# Mutating an antibody against holo-[acyl-carrier-protein] synthase

The target is bacterial holo-[acyl-carrier-protein] synthase: MIVGTGVDLAEVDRIQRSIERYGDKFIKRIYTPGEIAYVERKANKFERYAARFAAKEAGMKAIGTGWRHGVRWQDFEVANLRTGKPTLLLHGVAARYAEKLGVKNIALSITHTAALGMAHVILEN

The starting antibody Fv, with its heavy (H:) and light (L:) chains each numbered sequentially: VH: QVQLVQSGAEVKKPGSSVKVSCKASGGSSLFSIFSWVRQAPGQGLEYLGYIVPLNDYTNYNEKFKGRVTITADKSTSTAYMELSSLRSEDTAVYYCARRGPDDDDDDMELGVWGQGTMVTVSS VL: DVVMTQSPLSLPVTLGQPASISCRSSQSLVDYDGDNYLNWFQQRPGQSPRRLIYKASNRASGVPDRFSGSGSGTDFTLKISRVEAEDVGVYYCMQSYYQPLTFGQGTKLEIK

The two are predicted to dock like this:
Amino acid sequence: MIVGTGVDLAEVDRIQRSIERYGDKFIKRIYTPGEIAYVERKANKFERYAARFAAKEAGMKAIGTGWRHGVRWQDFEVANLRTGKPTLLLHGVAARYAEKLGVKNIALSITHTAALGMAHVILEN
Amino acid sequence: QVQLVQSGAEVKKPGSSVKVSCKASGGSSLFSIFSWVRQAPGQGLEYLGYIVPLNDYTNYNEKFKGRVTITADKSTSTAYMELSSLRSEDTAVYYCARRGPDDDDDDMELGVWGQGTMVTVSS
Amino acid sequence: DVVMTQSPLSLPVTLGQPASISCRSSQSLVDYDGDNYLNWFQQRPGQSPRRLIYKASNRASGVPDRFSGSGSGTDFTLKISRVEAEDVGVYYCMQSYYQPLTFGQGTKLEIK
Repeated sequence: MIVGTGVDLAEVDRIQRSIERYGDKFIKRIYTPGEIAYVERKANKFERYAARFAAKEAGMKAIGTGWRHGVRWQDFEVANLRTGKPTLLLHGVAARYAEKLGVKNIALSITHTAALGMAHVILEN
Repeated sequence: QVQLVQSGAEVKKPGSSVKVSCKASGGSSLFSIFSWVRQAPGQGLEYLGYIVPLNDYTNYNEKFKGRVTITADKSTSTAYMELSSLRSEDTAVYYCARRGPDDDDDDMELGVWGQGTMVTVSS
Repeated sequence: DVVMTQSPLSLPVTLGQPASISCRSSQSLVDYDGDNYLNWFQQRPGQSPRRLIYKASNRASGVPDRFSGSGSGTDFTLKISRVEAEDVGVYYCMQSYYQPLTFGQGTKLEIK
């Protein structure tokens, strides 16, 4: 049974401007060390940052908490399976909320263009 | 309270593989992160990697150059660590340890440890 | 990999006296919220490691209040206000901010 869904779009230009203006202050607030390491090794890094921003927002919408109640950006982490498929790791307070919802499976889909990053999260019990 | 119980000691020849199990009891293991740490005789602690059973996501210490495989069985709350192409230097006690979401405010790494599994590699 | 350096590596202490162990990280362990991802473990002879301190200064449940942690960024300290016989063992610091998790070399605490 689906117990939560979330979708988000992030404008690549807006993410790029935030990174260029604020640098590490923005990056380290939003992204985990693992996400930063992965993205900084890739071409088109701003598209990948935008897609990960969208994934965290979609995850937050799927658990239904908002950026409230101790739920942090870093509680949601995009990681890649050995196959290259992305998945969404949950940490801290977000993980506790997902456990209370009875989540037993997480589905993540991510895509991006030069203009937009998009993510869709489905939580199943 | 969560307890981690590991499989028994093993003696192996160089070039073979070993698979150590770690069974969790007394709590939810689905959101736990199971980590593996080893300690050679008289030496310090060395991290091998972890698995997140919910996602089936693994992360390995690159030092082991693809010799380590960590898996989990969600239905039995059991994690496994397999080390292949064994060398005498792999003689160590292998520990599993857990991080999981719980009711307190911390998400503490390696908060609960198994009893350890001695793996001896000798010719 | 983040290198964790402990000092001293051997620490003989008289019963009832204070003990202090230093740990230095090659990279800052502070997150955006100001939390320091530095942990301390105790390993008594023949036993598995046991958590003492998490996030630099928080005592784990069941740890006596004679153990305290301090420090920030790259420099951290574990203190035992009055060493007891049961405190004999090896103490490890560990960073948990970066992968792979990395440990200090260990500090062997012994009673003189």

Every structure and binding outcome here comes from computation rather than experiment.

## Design 1: H:F31M

Q: How does H:F31M affect recognition of the target?

A: Predicted recognition suffers badly. In CDR-H1, phenylalanine rests against target A95, A98, E99 and V103, while methionine reaches only E99 and V103. A broad, rigid ring probably covers the small alanines better than a flexible chain does. The starting design remains the running best.

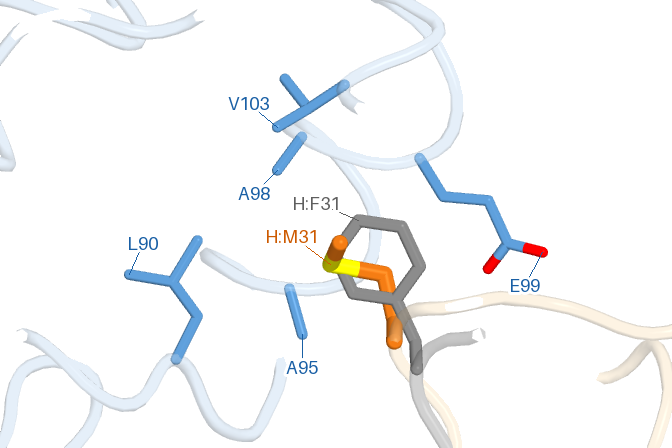
H:F31M beside target L90, A95, A98, E99 and V103, with the old side chain gray, the new one orange and target residues blue. Throughout, dashed lines are the polar contacts of just the one model drawn; the text counts only contacts that most of the models share.

## Design 2: H:N55Q

Q: How does H:N55Q fare against the running best?

A: It is predicted to do better. This CDR-H2 residue keeps its hydrogen bond to the target's L88 backbone and its contact with L89, while a hydrogen bond to target T87 gives way to packing. The longer glutamine may place its amide more comfortably against the strand. H:N55Q is carried forward.

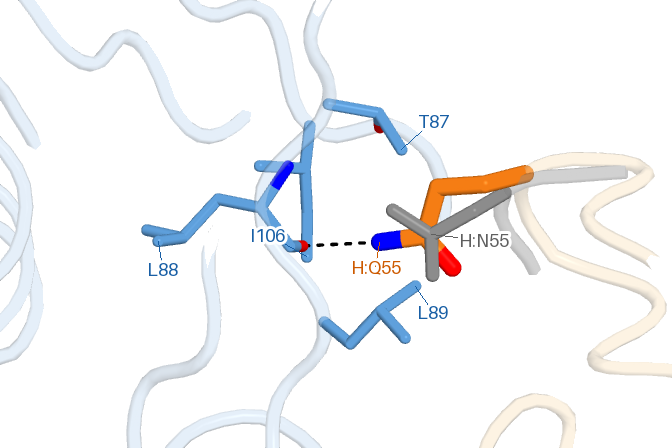
H:N55Q with target T87, L88, L89 and I106.

## Design 3: H:S29D

Q: Which is expected to bind more tightly, the H:S29D variant or the running best?

A: The running best, by a wide margin. The CDR-H1 serine hydrogen-bonds to target E99. Aspartate replaces that bond with a negative charge close to the glutamate, so the two probably repel.

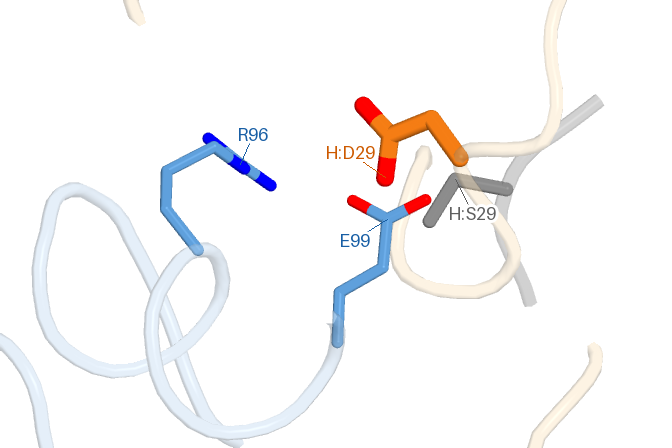
H:S29D with target R96 and E99.

## Design 4: H:F31M and L:Y37F

Q: What do H:F31M and L:Y37F together do to recognition?

A: Modelled recognition suffers. In the running best, H:F31 touches target L90, A95, A98, E99 and V103; this time methionine loses V103. In CDR-L1, either ring at position 37 only grazes target R72.

New contacts elsewhere, including a salt bridge from H:R99 to target E99 and a backbone hydrogen bond from H:D105 to target R96, do not rescue the design. H:F31M is the likelier cause, given its earlier result, but L:Y37F is not tested alone. Neither is kept.

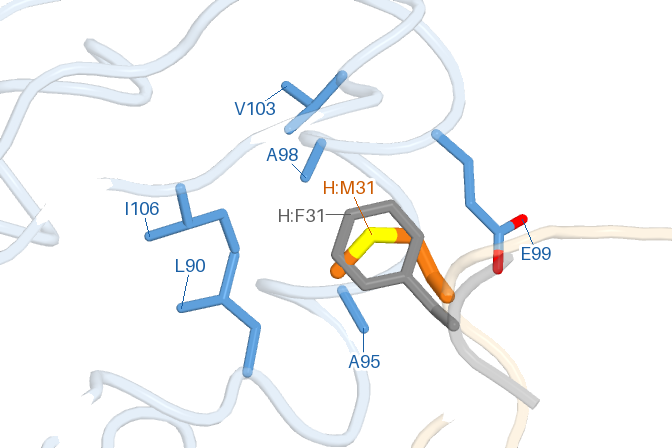
H:F31M with target L90, A95, A98, E99, V103 and I106.

## Design 5: H:Y57R

Q: How would you rate H:Y57R against the running best?

A: It is predicted to fall far short. The CDR-H2 tyrosine lies across target A79, N80, L81 and L89. With arginine, the binder cannot be placed reliably, so its contacts are unknown. A charged side chain plausibly suits this largely nonpolar patch less well than a ring.

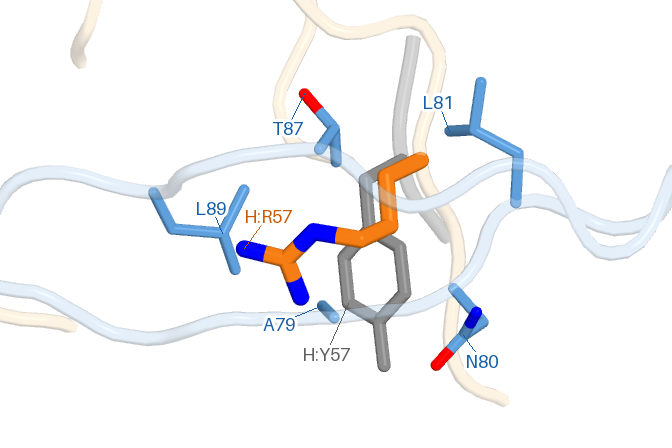
H:Y57R, laid onto the earlier design's pose, with target A79, N80, L81, T87 and L89.

## Design 6: L:Y97R

Q: Compare the L:Y97R variant with the running best: which has the tighter predicted binding?

A: The running best does. The CDR-L3 tyrosine sits against target P33, which arginine hardly reaches. Aromatic rings often stack well on proline, and losing that fit probably explains the decline.

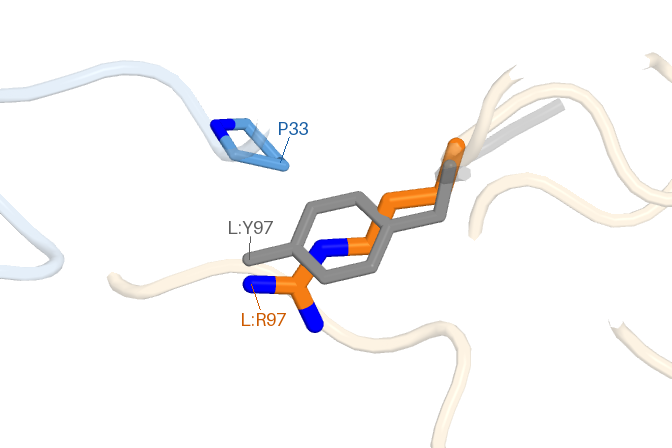
L:Y97R with target P33.

## Design 7: H:S29G

Q: How well does the binder recognise the target with H:S29G?

A: Computed recognition declines. Glycine has no hydroxyl to bond with target E99, and a new hydrogen bond from L:Y37 to target R72 does not compensate. Alongside H:S29D, this suggests that losing the serine's bond is costly and that adding a like charge costs more.

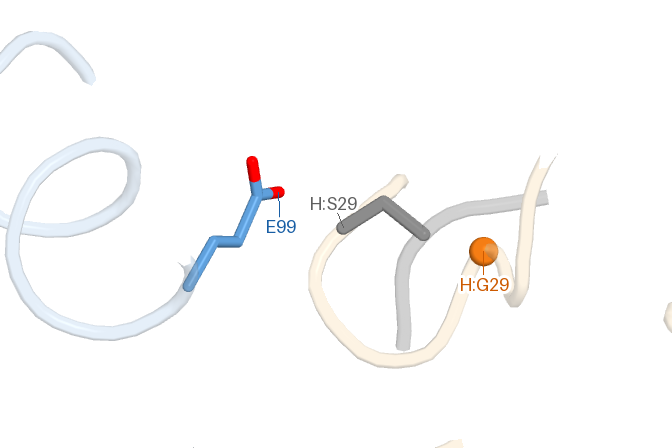
H:S29G with target E99.

## Design 8: H:Q55Y and L:Y32E

Q: How does pairing H:Q55Y with L:Y32E compare with the running best?

A: The pair is predicted to perform far worse. No trustworthy pose emerges, so only the old contacts offer clues. H:Q55 bonds to the target's L88 backbone, where a bulky tyrosine may not fit. In CDR-L1, L:Y32 leans on target K25, K28 and R29; glutamate complements their charge but gives up the ring's packing surface. The effects cannot be separated, and both mutations are dropped.

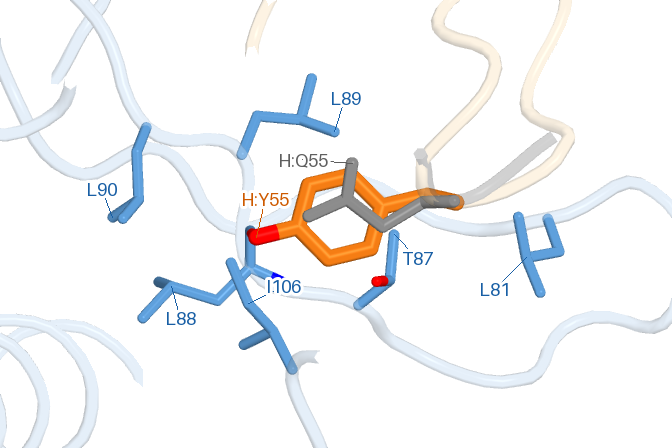
H:Q55Y, laid onto the earlier design's pose, with nearby target residues including T87, L88 and L89.

## Design 9: H:R99S

Q: Is the H:R99S variant or the running best expected to hold the target more tightly?

A: The running best. The CDR-H3 arginine only brushes target H91 and G92, and serine makes no lasting contact, while L:Y37 gains a hydrogen bond to target R72. These contacts do not explain the loss.

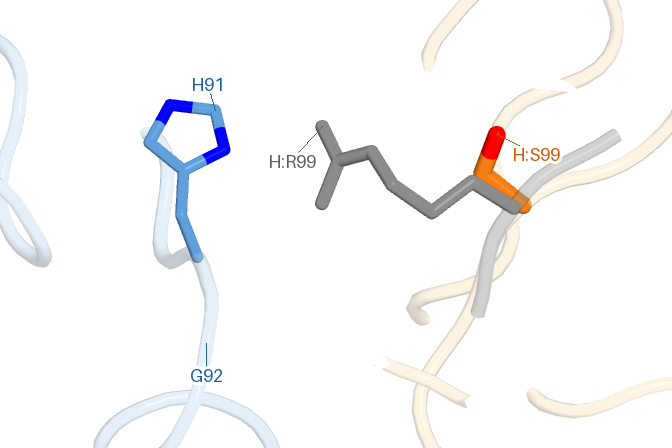
H:R99S with target H91 and G92.

## Design 10: H:E109S

Q: What effect does H:E109S have on recognition?

A: Predicted recognition improves. Neither residue at this CDR-H3 position touches the target steadily, but nearby H:D107 gains a hydrogen bond to target H91. Removing a charge from this very acidic loop may let it settle differently. H:E109S joins H:N55Q in the running best.

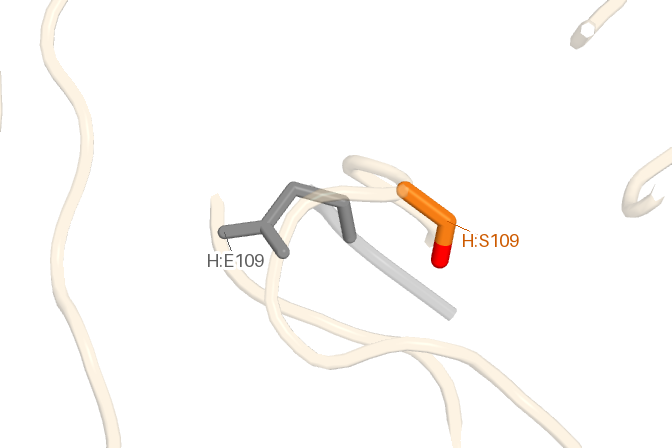
H:E109S, with no target residue close enough to draw.

## Design 11: H:D104L

Q: Where does H:D104L stand relative to the running best?

A: It is predicted to roughly match it. The CDR-H3 aspartate has no stable target contact, whereas leucine lies against target R96 and makes a backbone hydrogen bond to it. The added contacts bring no clear benefit, and the mutation is not kept.

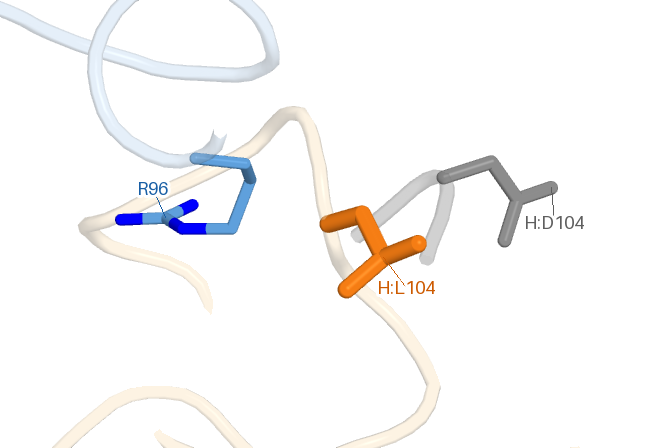
H:D104L with target R96, the old binder laid onto the new pose.

## Design 12: H:Q55I

Q: Between the H:Q55I variant and the running best, which is modelled as the tighter binder?

A: The running best, by far. Isoleucine still touches target T87 and L89, but its side chain cannot hydrogen-bond to the L88 backbone. H:V52 also loses contact with target L89, although L:Y37 gains a bond to target R72. Asparagine and glutamine both make the backbone bond, which suggests that packing alone is not enough here.

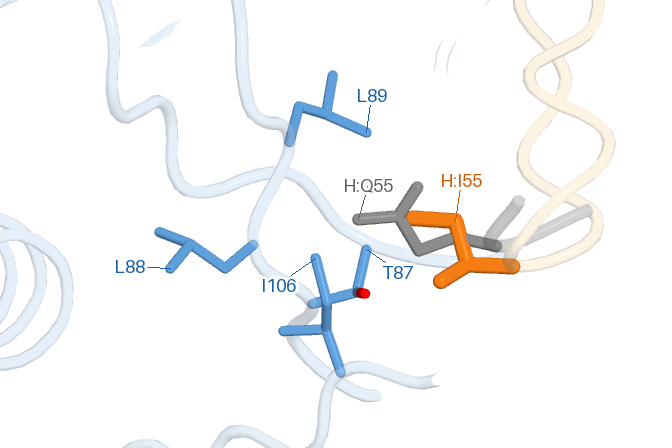
H:Q55I with target T87, L88, L89 and I106.

## Design 13: H:I33P and H:G100N

Q: What happens to recognition with both H:I33P and H:G100N?

A: Modelled recognition improves. In CDR-H1, isoleucine skims target H91 and proline makes no persistent contact. Position 100 in CDR-H3 has none before or after. Meanwhile, H:L30 loses its packing against target K104, and H:V52 and H:Q55 lose theirs against target L89.

The contacts therefore do not explain the gain. Adding proline and replacing glycine could each stiffen a loop, but neither mutation can be credited alone. Both are carried forward.

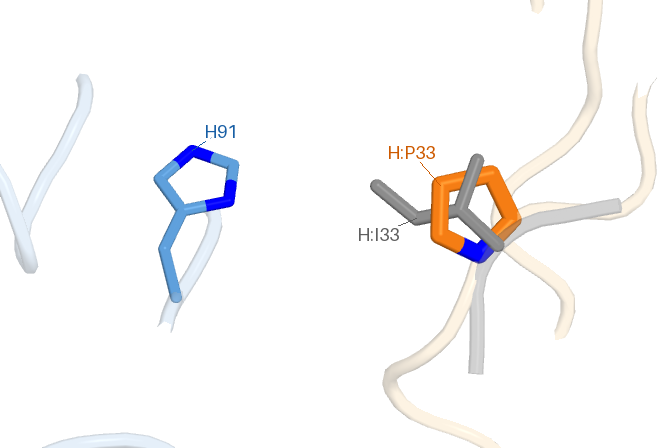
H:I33P with target H91.

## Design 14: L:D33N

Q: How does L:D33N measure up to the running best?

A: The two are predicted to be about level. This CDR-L1 position trades its salt bridge with target R72 for simple packing, while L:D35 forms a new bridge to the same arginine. The neighbouring acid appears to compensate. The running best is unchanged.

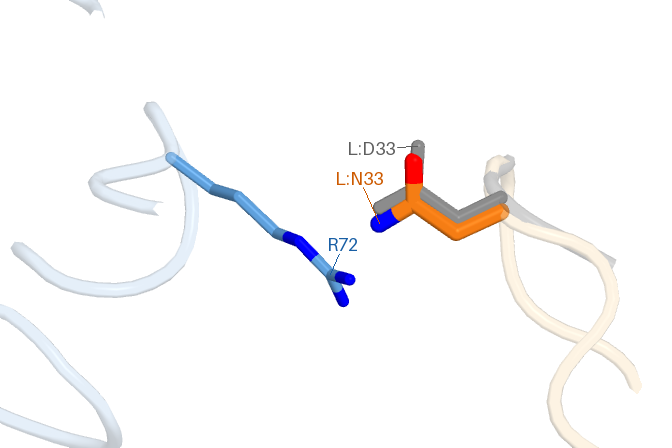
L:D33N with target R72.

## The final design

The best design overall carries H:I33P, H:N55Q, H:G100N and H:E109S. It is predicted to be far better than the start, and its interface is modelled with confidence.

Its sequence: VH: QVQLVQSGAEVKKPGSSVKVSCKASGGSSLFSPFSWVRQAPGQGLEYLGYIVPLQDYTNYNEKFKGRVTITADKSTSTAYMELSSLRSEDTAVYYCARRNPDDDDDDMSLGVWGQGTMVTVSS VL: DVVMTQSPLSLPVTLGQPASISCRSSQSLVDYDGDNYLNWFQQRPGQSPRRLIYKASNRASGVPDRFSGSGSGTDFTLKISRVEAEDVGVYYCMQSYYQPLTFGQGTKLEIK

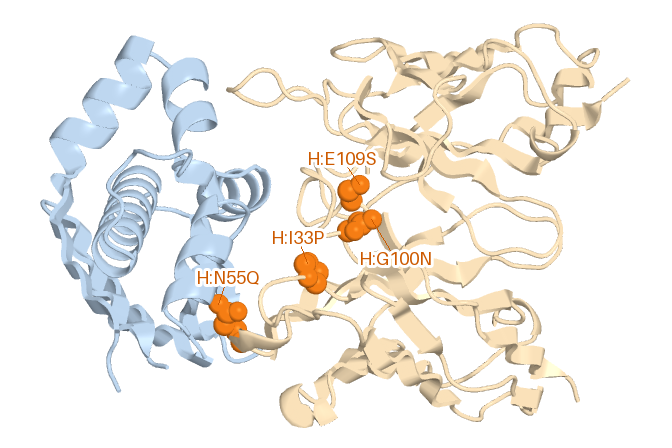
The final complex, with the target pale blue, the binder pale orange and side chains that differ from the start as orange spheres.

## What this target wants from a binder

The predictions favor aromatic rings at the main packing sites: H:F31 on the target patch around A95, A98 and V103, H:Y57 across target A79, N80, L81 and L89, and L:Y97 on target P33. L:Y98 also meets P33 and L:Y32 meets target R29, though neither is tested alone.

They also favor well-matched polar groups: serine at H:29 for target E99, and an amide at H:55, preferably glutamine, for the target's L88 backbone. L:D31 and L:D33 pair with target R72, although L:D33 tolerates asparagine. In CDR-H3, arginine is preferred to serine at H:99, and serine at H:109 accompanies a bond from H:D107 to target H91. H:P33 and H:N100 are favored as a pair, without steady contacts of their own.

The predictions argue against placing an acid at H:29 beside target E99, trading the tested packing rings for flexible or charged chains, and giving up the hydrogen bonds at H:29 or H:55.